# Side-chain swaps in a minibinder against YedF

The target was the sulfurtransferase-like selenium metabolism protein YedF from Pseudomonadota.

Target sequence: MDTDFSSSAIVINTDGMGHGDEGLRHRLLSNYLRTLIELDRPPQSILLYAAGVKMAAATSPCRAELTQLRAAGTQIIACRTCLDHYGLMAQLPGEEIGNMLMIVEAQAAAGKVIVL

Starting binder sequence: SREEQLAGLRRMKREIRALFREFKDALALFSERLQEVENGPKVGDPAAEREVEEAYAAVHRLEAELEALIREYRRKKRAYEQ

Predicted starting complex, target first:
């Protein structure tokens, strides 16, 4: 009945979705995000940390989908410490860079937290 | 009229899809150029490094265009649905 993800926070904390090989993980995440876009169901937030911050980089197979979701109203927060660790700080919009406090607050404010 | 508004929304949706494909192509080109200078045959080549910068600049321009168009589309779609 509820077709609205507007209260959901999506967590991406691995390099892709799930635990398969790299190609599968990336295809699954791309499919997931593209499905949200096609159904016009942008989540309240997408929260990236650990290896998940790689998915926000310009070299990621998912960058375009993230940009489209942000334009649709999704708040994207990628962990600065993690981005710095991987040398990715220059590869995403600065407004998407945040800290752990912001991630915790976004999880607490969400009606649902979905870890991919 | 509602017919004109709907036709406008459909046109914008087609424009967004076209721009999204251009953006994905620009991202793929950037990734290819970056790989060539980091781990490929053009390590240390100043011209290749300039091509990486140009490719990334194109990514930024297309990103801004896509974002603006999506935001405009969503405003008009909300108005149409009320």
């Amino acid at each position: 009945m509820d077709t609205d993800f507007s209260s959901s926070a999506i967590v991406i904390n691995t390099d892709g979705m799930g635990h398969g090989d790299e190609g599968l993980r990336h295809r699954l995440l791309s499919n997931y995000l593209r499905t949200l876009i096609e159904l016009d169901r942008p989540p309240q937030s997408i929260l990236l940390y650990a290896a998940g911050v790689k998915m926000a980089a310009a070299t990621s197979p998912c960058r375009a989908e993230l940009t489209q979701l942000r334009a649709a109203g999704t708040q994207i927060i990628a962990c600065r410490t993690c981005l710095d660790h991987y040398g990715l700080m220059a590869q995403l919009p600065g407004e998407e860079i945040g800290n752990m406090l912001m991630i915790v607050e976004a999880q607490a404010a969400a009606g649902k937290v979905i870890v991919l | 009229s509602r017919e004109e508004q709907l036709a406008g929304l459909r046109r914008m949706k087609r424009e967004i899809r076209a721009l999204f494909r251009e953006f994905k192509d620009a991202l793929a080109l950037f990734s290819e150029r970056l790989q060539e200078v980091e781990n490929g045959p053009k390590v240390g080549d100043p011209a290749a490094e300039r091509e990486v910068e140009e490719a990334y600049a194109a990514v930024h321009r297309l990103e801004a265009e896509l974002e603006a168009l999506i935001r405009e589309y969503r405003r008009k779609k909300r108005a149409y649905e009320q």

All structures were generated by a model, and the effects on binding were predicted from them rather than measured.

## The second helix

The first step was E63D, in the binder's second helix, where Glu63 rested against target Thr67, hydrogen-bonded to it and formed a salt bridge with target Arg70. Per the model, E63D probably lowered affinity sharply, and the starting design remained the running best. The variant could not be placed reliably on the target. Aspartate keeps the charge but is one carbon shorter, so its reach may have been inadequate in this setting.

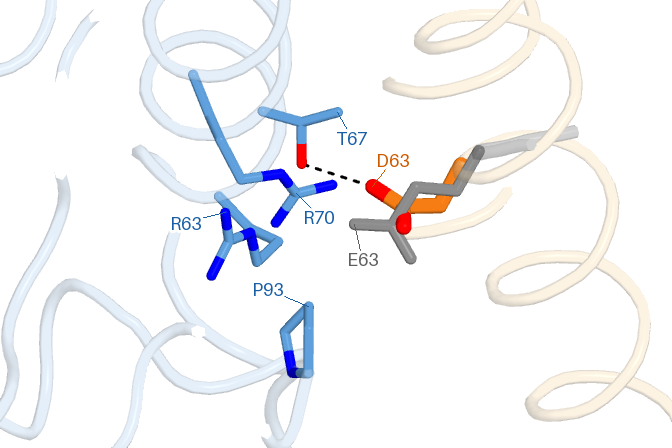
E63D beside target Arg63, Thr67, Arg70 and Pro93, with the old side chain in gray, the new one in orange and target residues in blue. These views use one predicted model apiece and draw its polar contacts as dashes; the discussion ignores those that don't recur across predictions.

The next swap, I70D, replaced an isoleucine that lay against target Gln68 and Ala71. Built from the running best, this variant was predicted to be much the weaker binder and was set aside. No dependable binding geometry emerged. A likely reason was the cost of stripping water from a carboxylate to press it against an alanine methyl group.

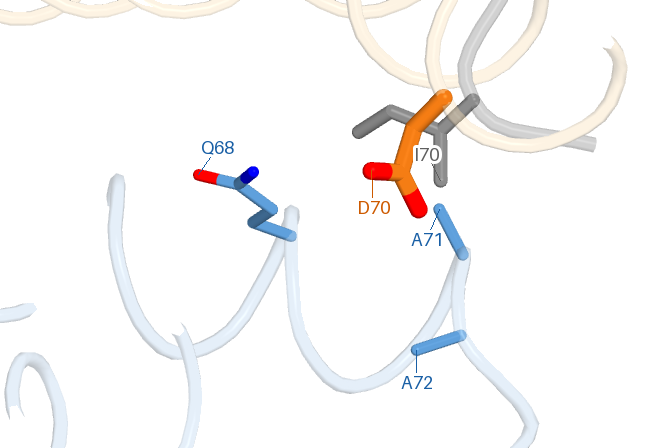
I70D beside target Gln68, Ala71 and Ala72.

Y56L removed a tyrosine that hydrogen-bonded to the backbone of target Ala90. The computed verdict was improved binding, and Y56L was carried forward. Leu56 packed against Ala90, whose backbone now bonded to binder His60. Binder Phe30 reached target Gln91, and binder Glu63 paired with target Arg63. Meanwhile, binder Phe20 and Lys24 lost touch with target Glu65, and Lys24 also left target Ala64. The smaller leucine may have let this end of the binder settle closer.

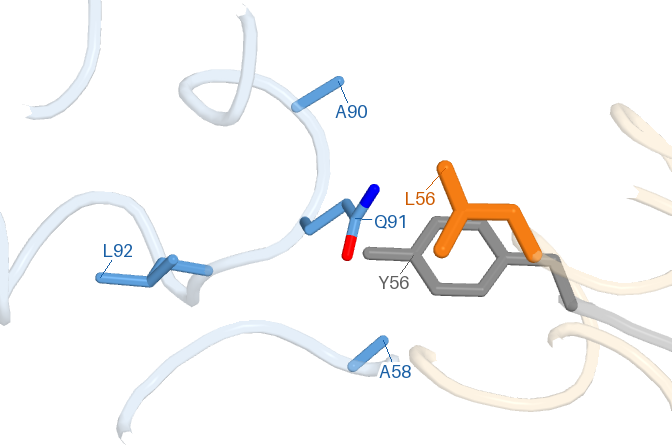
Y56L among target Ala58, Ala90, Gln91 and Leu92.

## The first helix and the target loop at Ala58

S31F changed a serine in the binder's first helix that only grazed target Ala58 and Thr59. It would seem from the prediction that S31F left affinity far lower, and it was dropped. The model found no convincing arrangement of the complex, perhaps because the space beside the loop could not hold an aromatic ring.

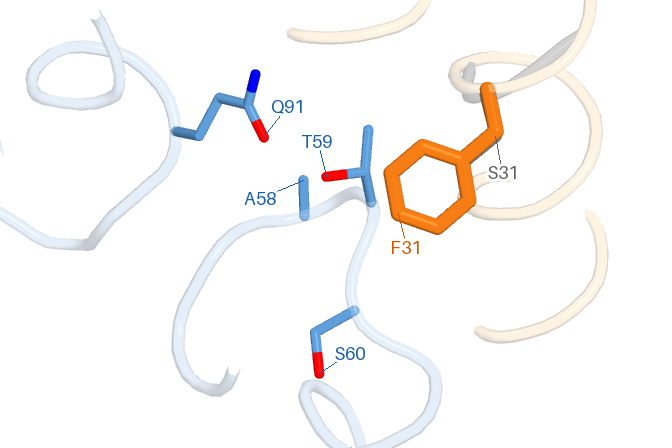
S31F laid onto the earlier design's pose, near target Ala58, Thr59, Ser60 and Gln91.

L27A/F30L altered Leu27, which contacted target Ala58 and Arg63, and Phe30, which covered target Ala58, Thr59 and Gln91. When these swaps were made, predicted binding went down steeply, so neither was kept. Ala27 hardly reached Ala58, and Leu30 retained the loop but lost Gln91. Among other shifts, binder Leu56 left target Ala90. Reduced packing was a plausible cause, though the loss could not be assigned to either swap alone.

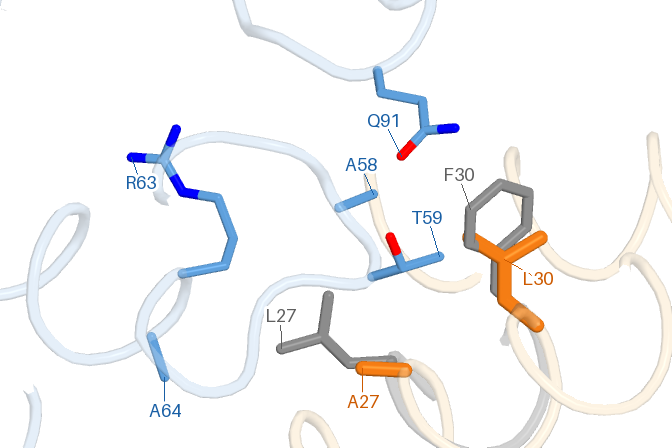
L27A/F30L against target Ala58, Thr59, Arg63, Ala64 and Gln91.

## The polar contacts around binder positions 60 and 63

S31Y/E63W involved both helices. Binder Ser31 sat at the edge of the target loop, while binder Glu63 paired with target Arg63, hydrogen-bonded to Thr67, touched Pro93 and lay near the like charge of Glu96. Per the model, the pair probably lowered affinity greatly, and it was discarded. No trustworthy pose was obtained. Crowding by either ring, or the loss of the carboxylate's polar bonds, could have been responsible.

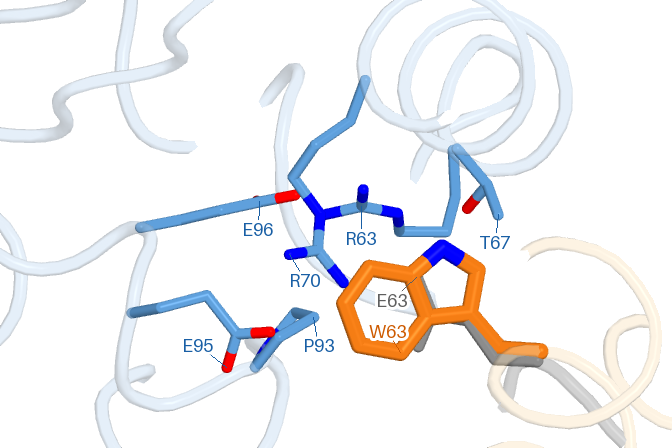
E63W laid onto the earlier design's pose, near target Arg63, Thr67, Arg70, Pro93 and Glu96.

E63D was then made in the Leu56 background, where binder Glu63 engaged target Arg63, Thr67 and Pro93. This variant was predicted to be the stronger binder and became the running best. Asp63 kept the hydrogen bond to Thr67 and formed a salt bridge with target Arg70, although it lay near target Glu95. Binder His60 also gained contact with target Leu92. The same swap had thus fared oppositely in designs differing only at position 56, which suggested that Y56L had reseated the helix to suit a shorter acid.

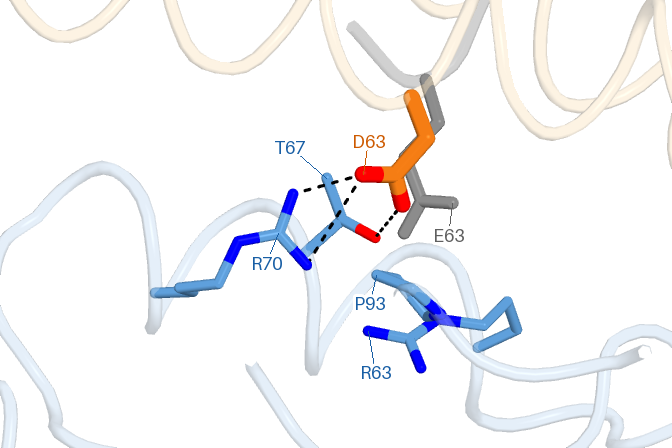
E63D with target Arg63, Thr67, Arg70 and Pro93.

H60E exchanged the histidine that bonded to the backbone of target Ala90 and leaned on target Gln91 and Leu92. The computed verdict was much worsened binding, and His60 stayed. The variant's position on the target was uncertain. Histidine can donate a hydrogen bond to a backbone carbonyl, whereas charged glutamate cannot, and this difference, together with the missing ring, may have accounted for the loss.

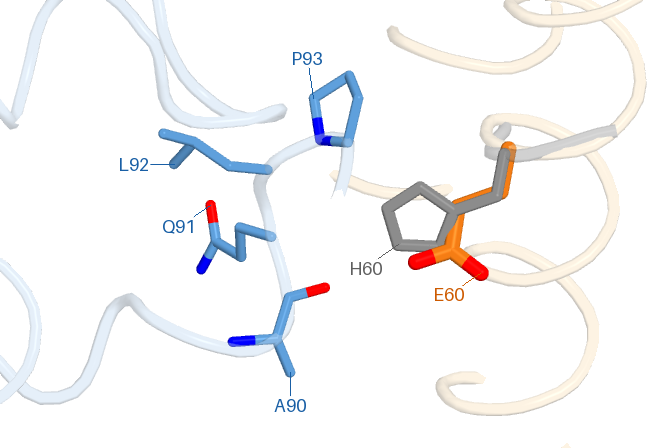
H60E laid onto the earlier design's pose, beside target Ala90, Gln91, Leu92 and Pro93.

## The outer surface and the patch around target Ala71

G8E changed a first-helix glycine that had no lasting contact with the target. It would seem that G8E left predicted affinity about where it was, and the running best was unchanged. Glu8 likewise found no partner, presumably because it lay too far from the interface.

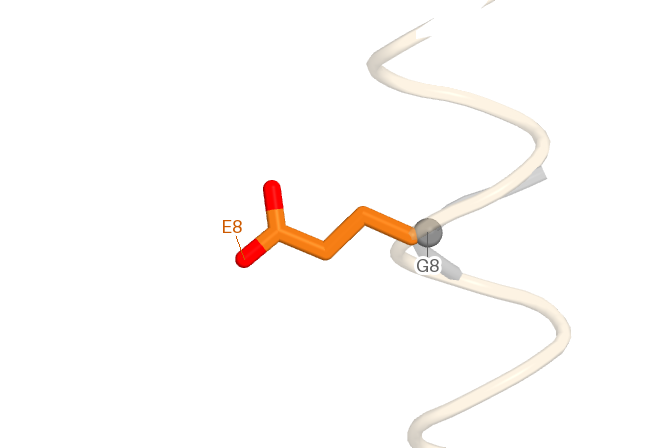
G8E, with no target residue close enough to be drawn.

In F20L/E67V, the original Phe20 lay against target Ala64 and Gln68, while Glu67 paired with target Arg70, touched Ala71 and sat near Glu95. With both swaps made, predicted binding went up, and both were carried forward. Leu20 kept Gln68, Val67 kept Ala71, and binder Lys24 regained target Ala64, although some contacts lapsed, including that of binder Ile70 with target Gln68. Valine may have suited the alanine surface and relieved repulsion from Glu95, while binder Asp63 still served Arg70. Neither swap was tested alone, however.

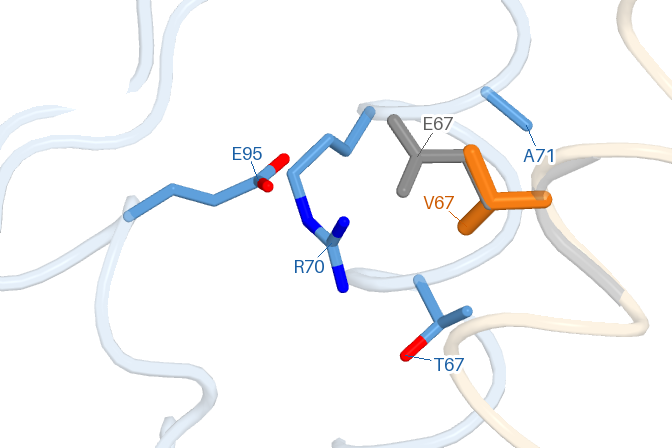
E67V beside target Thr67, Arg70, Ala71 and Glu95.

R71K replaced a binder arginine that rested on target Ala71. Per the model, it probably did not alter affinity appreciably, and Arg71 was retained. Lys71 made the same contact, and binder Ile70 again touched target Gln68. Both side chains have a long aliphatic stem and a positive tip, which probably made them interchangeable here.

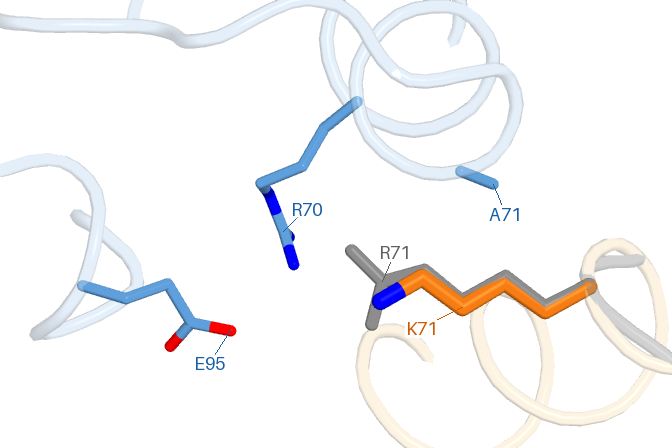
R71K beside target Arg70, Ala71 and Glu95.

E72D/Y73R changed two second-helix residues, neither of which engaged the target consistently. Relative to the running best, the variant was predicted to be neither stronger nor weaker, and it was not adopted. Asp72 and Arg73 also stayed clear of the target, which likely explained why the altered shape and charge mattered so little.

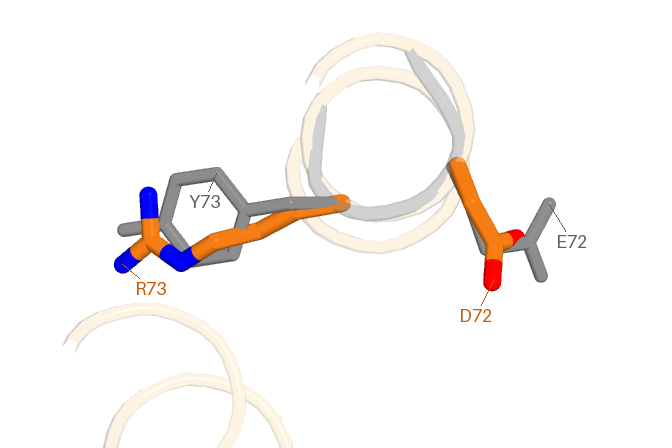
E72D/Y73R, with no target residue near enough to be shown.

L29Y concerned a leucine that neighbored binder Phe30 but had no stable target contact of its own. The computed verdict was steady binding, and Leu29 remained. Tyr29 gained no partner either. Successive residues in a helix point about 100 degrees apart, so this position probably faced away from the surface that Phe30 covered.

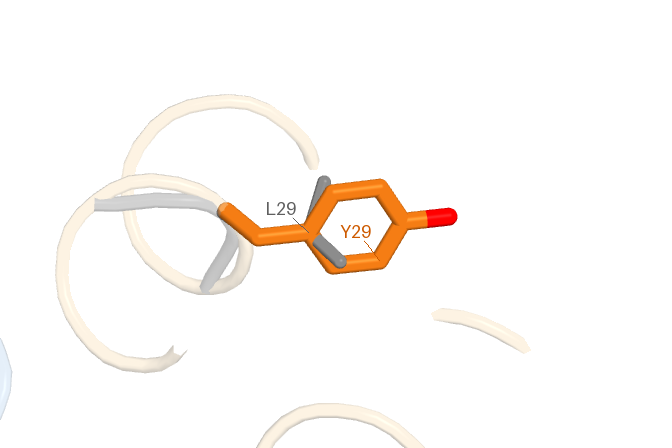
L29Y, with no target residue within drawing distance.

## The packing face from target Ala58 to Ala71

F23M/L27Q replaced Phe23, which lay on target Ala64 and Thr67, and Leu27, which lay on target Ala58 and Arg63. It would seem that the pair left modelled affinity about where it was, and it was not carried forward. Both new side chains packed against Arg63, and Gln27 hydrogen-bonded to the backbone of target Ala58 and Ser60. Those bonds may have offset the packing lost at Ala64 and Thr67, since a loop's exposed backbone can satisfy a polar side chain long enough to reach it.

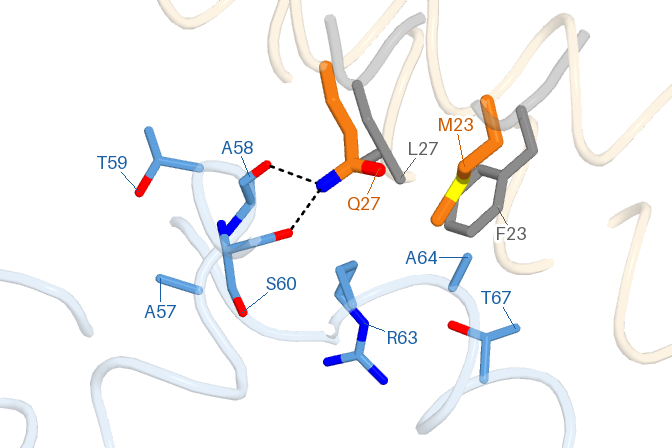
F23M/L27Q among target Ala58, Ser60, Arg63, Ala64 and Thr67.

L27V/V67L changed the same leucine, along with the valine that touched target Ala71. When these swaps were made, predicted binding went down, and the running best stood. Val27 touched target Thr59 instead of Ala58 and Arg63, and Leu67 contacted target Arg70 as well as Ala71. Binder Phe23 shifted from target Thr67 to Arg63, and binder Lys24 approached the like charge of target Arg34. Shorter reach at position 27 would fit the earlier L27A/F30L result, but extra bulk at position 67 could also have contributed.

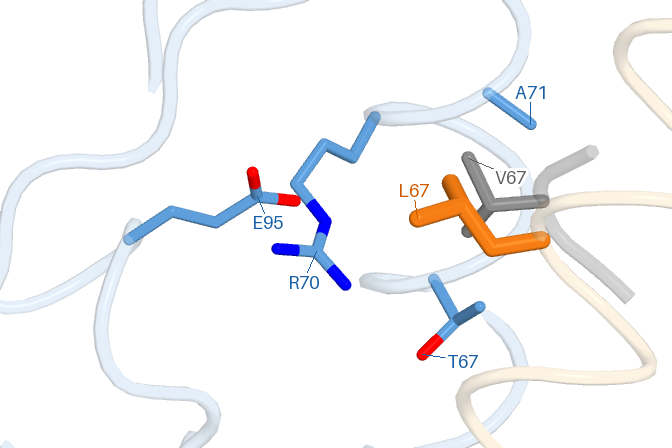
V67L beside target Thr67, Arg70, Ala71 and Glu95.

F30L/I70V shortened Phe30, which spanned target Ala58, Thr59 and Gln91, and Ile70, which met target Ala71. Per the model, the pair probably lowered affinity, and it was set aside. Val70 still met Ala71, whereas Leu30 only brushed Ala58. The contacts pointed toward the missing ring as the cause, although F30L was never examined alone.

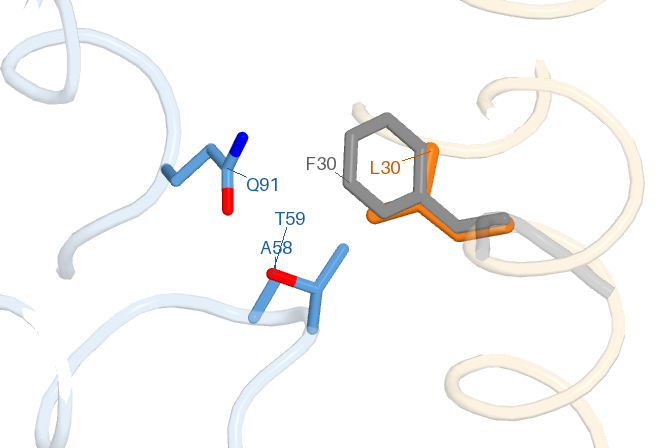
F30L beside target Ala58, Thr59 and Gln91.

## The interface as a whole

The best design of the series carried F20L/Y56L/E63D/E67V. It was predicted to bind far better than the start, and its interface was modelled with confidence.

Final binder sequence: SREEQLAGLRRMKREIRALLREFKDALALFSERLQEVENGPKVGDPAAEREVEEALAAVHRLDAELVALIREYRRKKRAYEQ

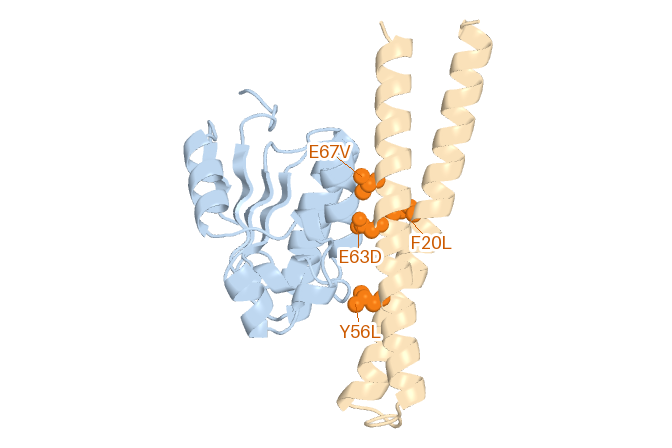
The final complex, with the target in pale blue, the binder in pale orange and the side chains that differ from the start as orange spheres.

The predictions favored a largely nonpolar face with a few well-placed polar groups. On the binder's first helix, this meant phenylalanine at position 30 over target Ala58, Thr59 and Gln91, and a small residue such as serine at 31. Position 27 appeared to need the reach of leucine, with glutamine tolerated alongside Met23. Binder Leu20, Phe23 and Lys24 covered the target helix at Ala64, Thr67 and Gln68.

On the second helix, the predictions favored leucine at 56 and histidine at 60 against target Ala90 to Leu92. An acid at 63 linked target Thr67 and Arg70, with aspartate preferred only once Leu56 was present. Binder Val67, favored jointly with Leu20, joined Ile70 over target Ala71, and binder Arg74, which was never varied, paired with target Asp40.

The swaps to avoid were an aromatic ring at binder position 31, an acid at 60 or 70 and, on the evidence of paired swaps, smaller side chains at 27 and 30. Those tried at positions 8, 29, 71, 72 and 73 made little predicted difference.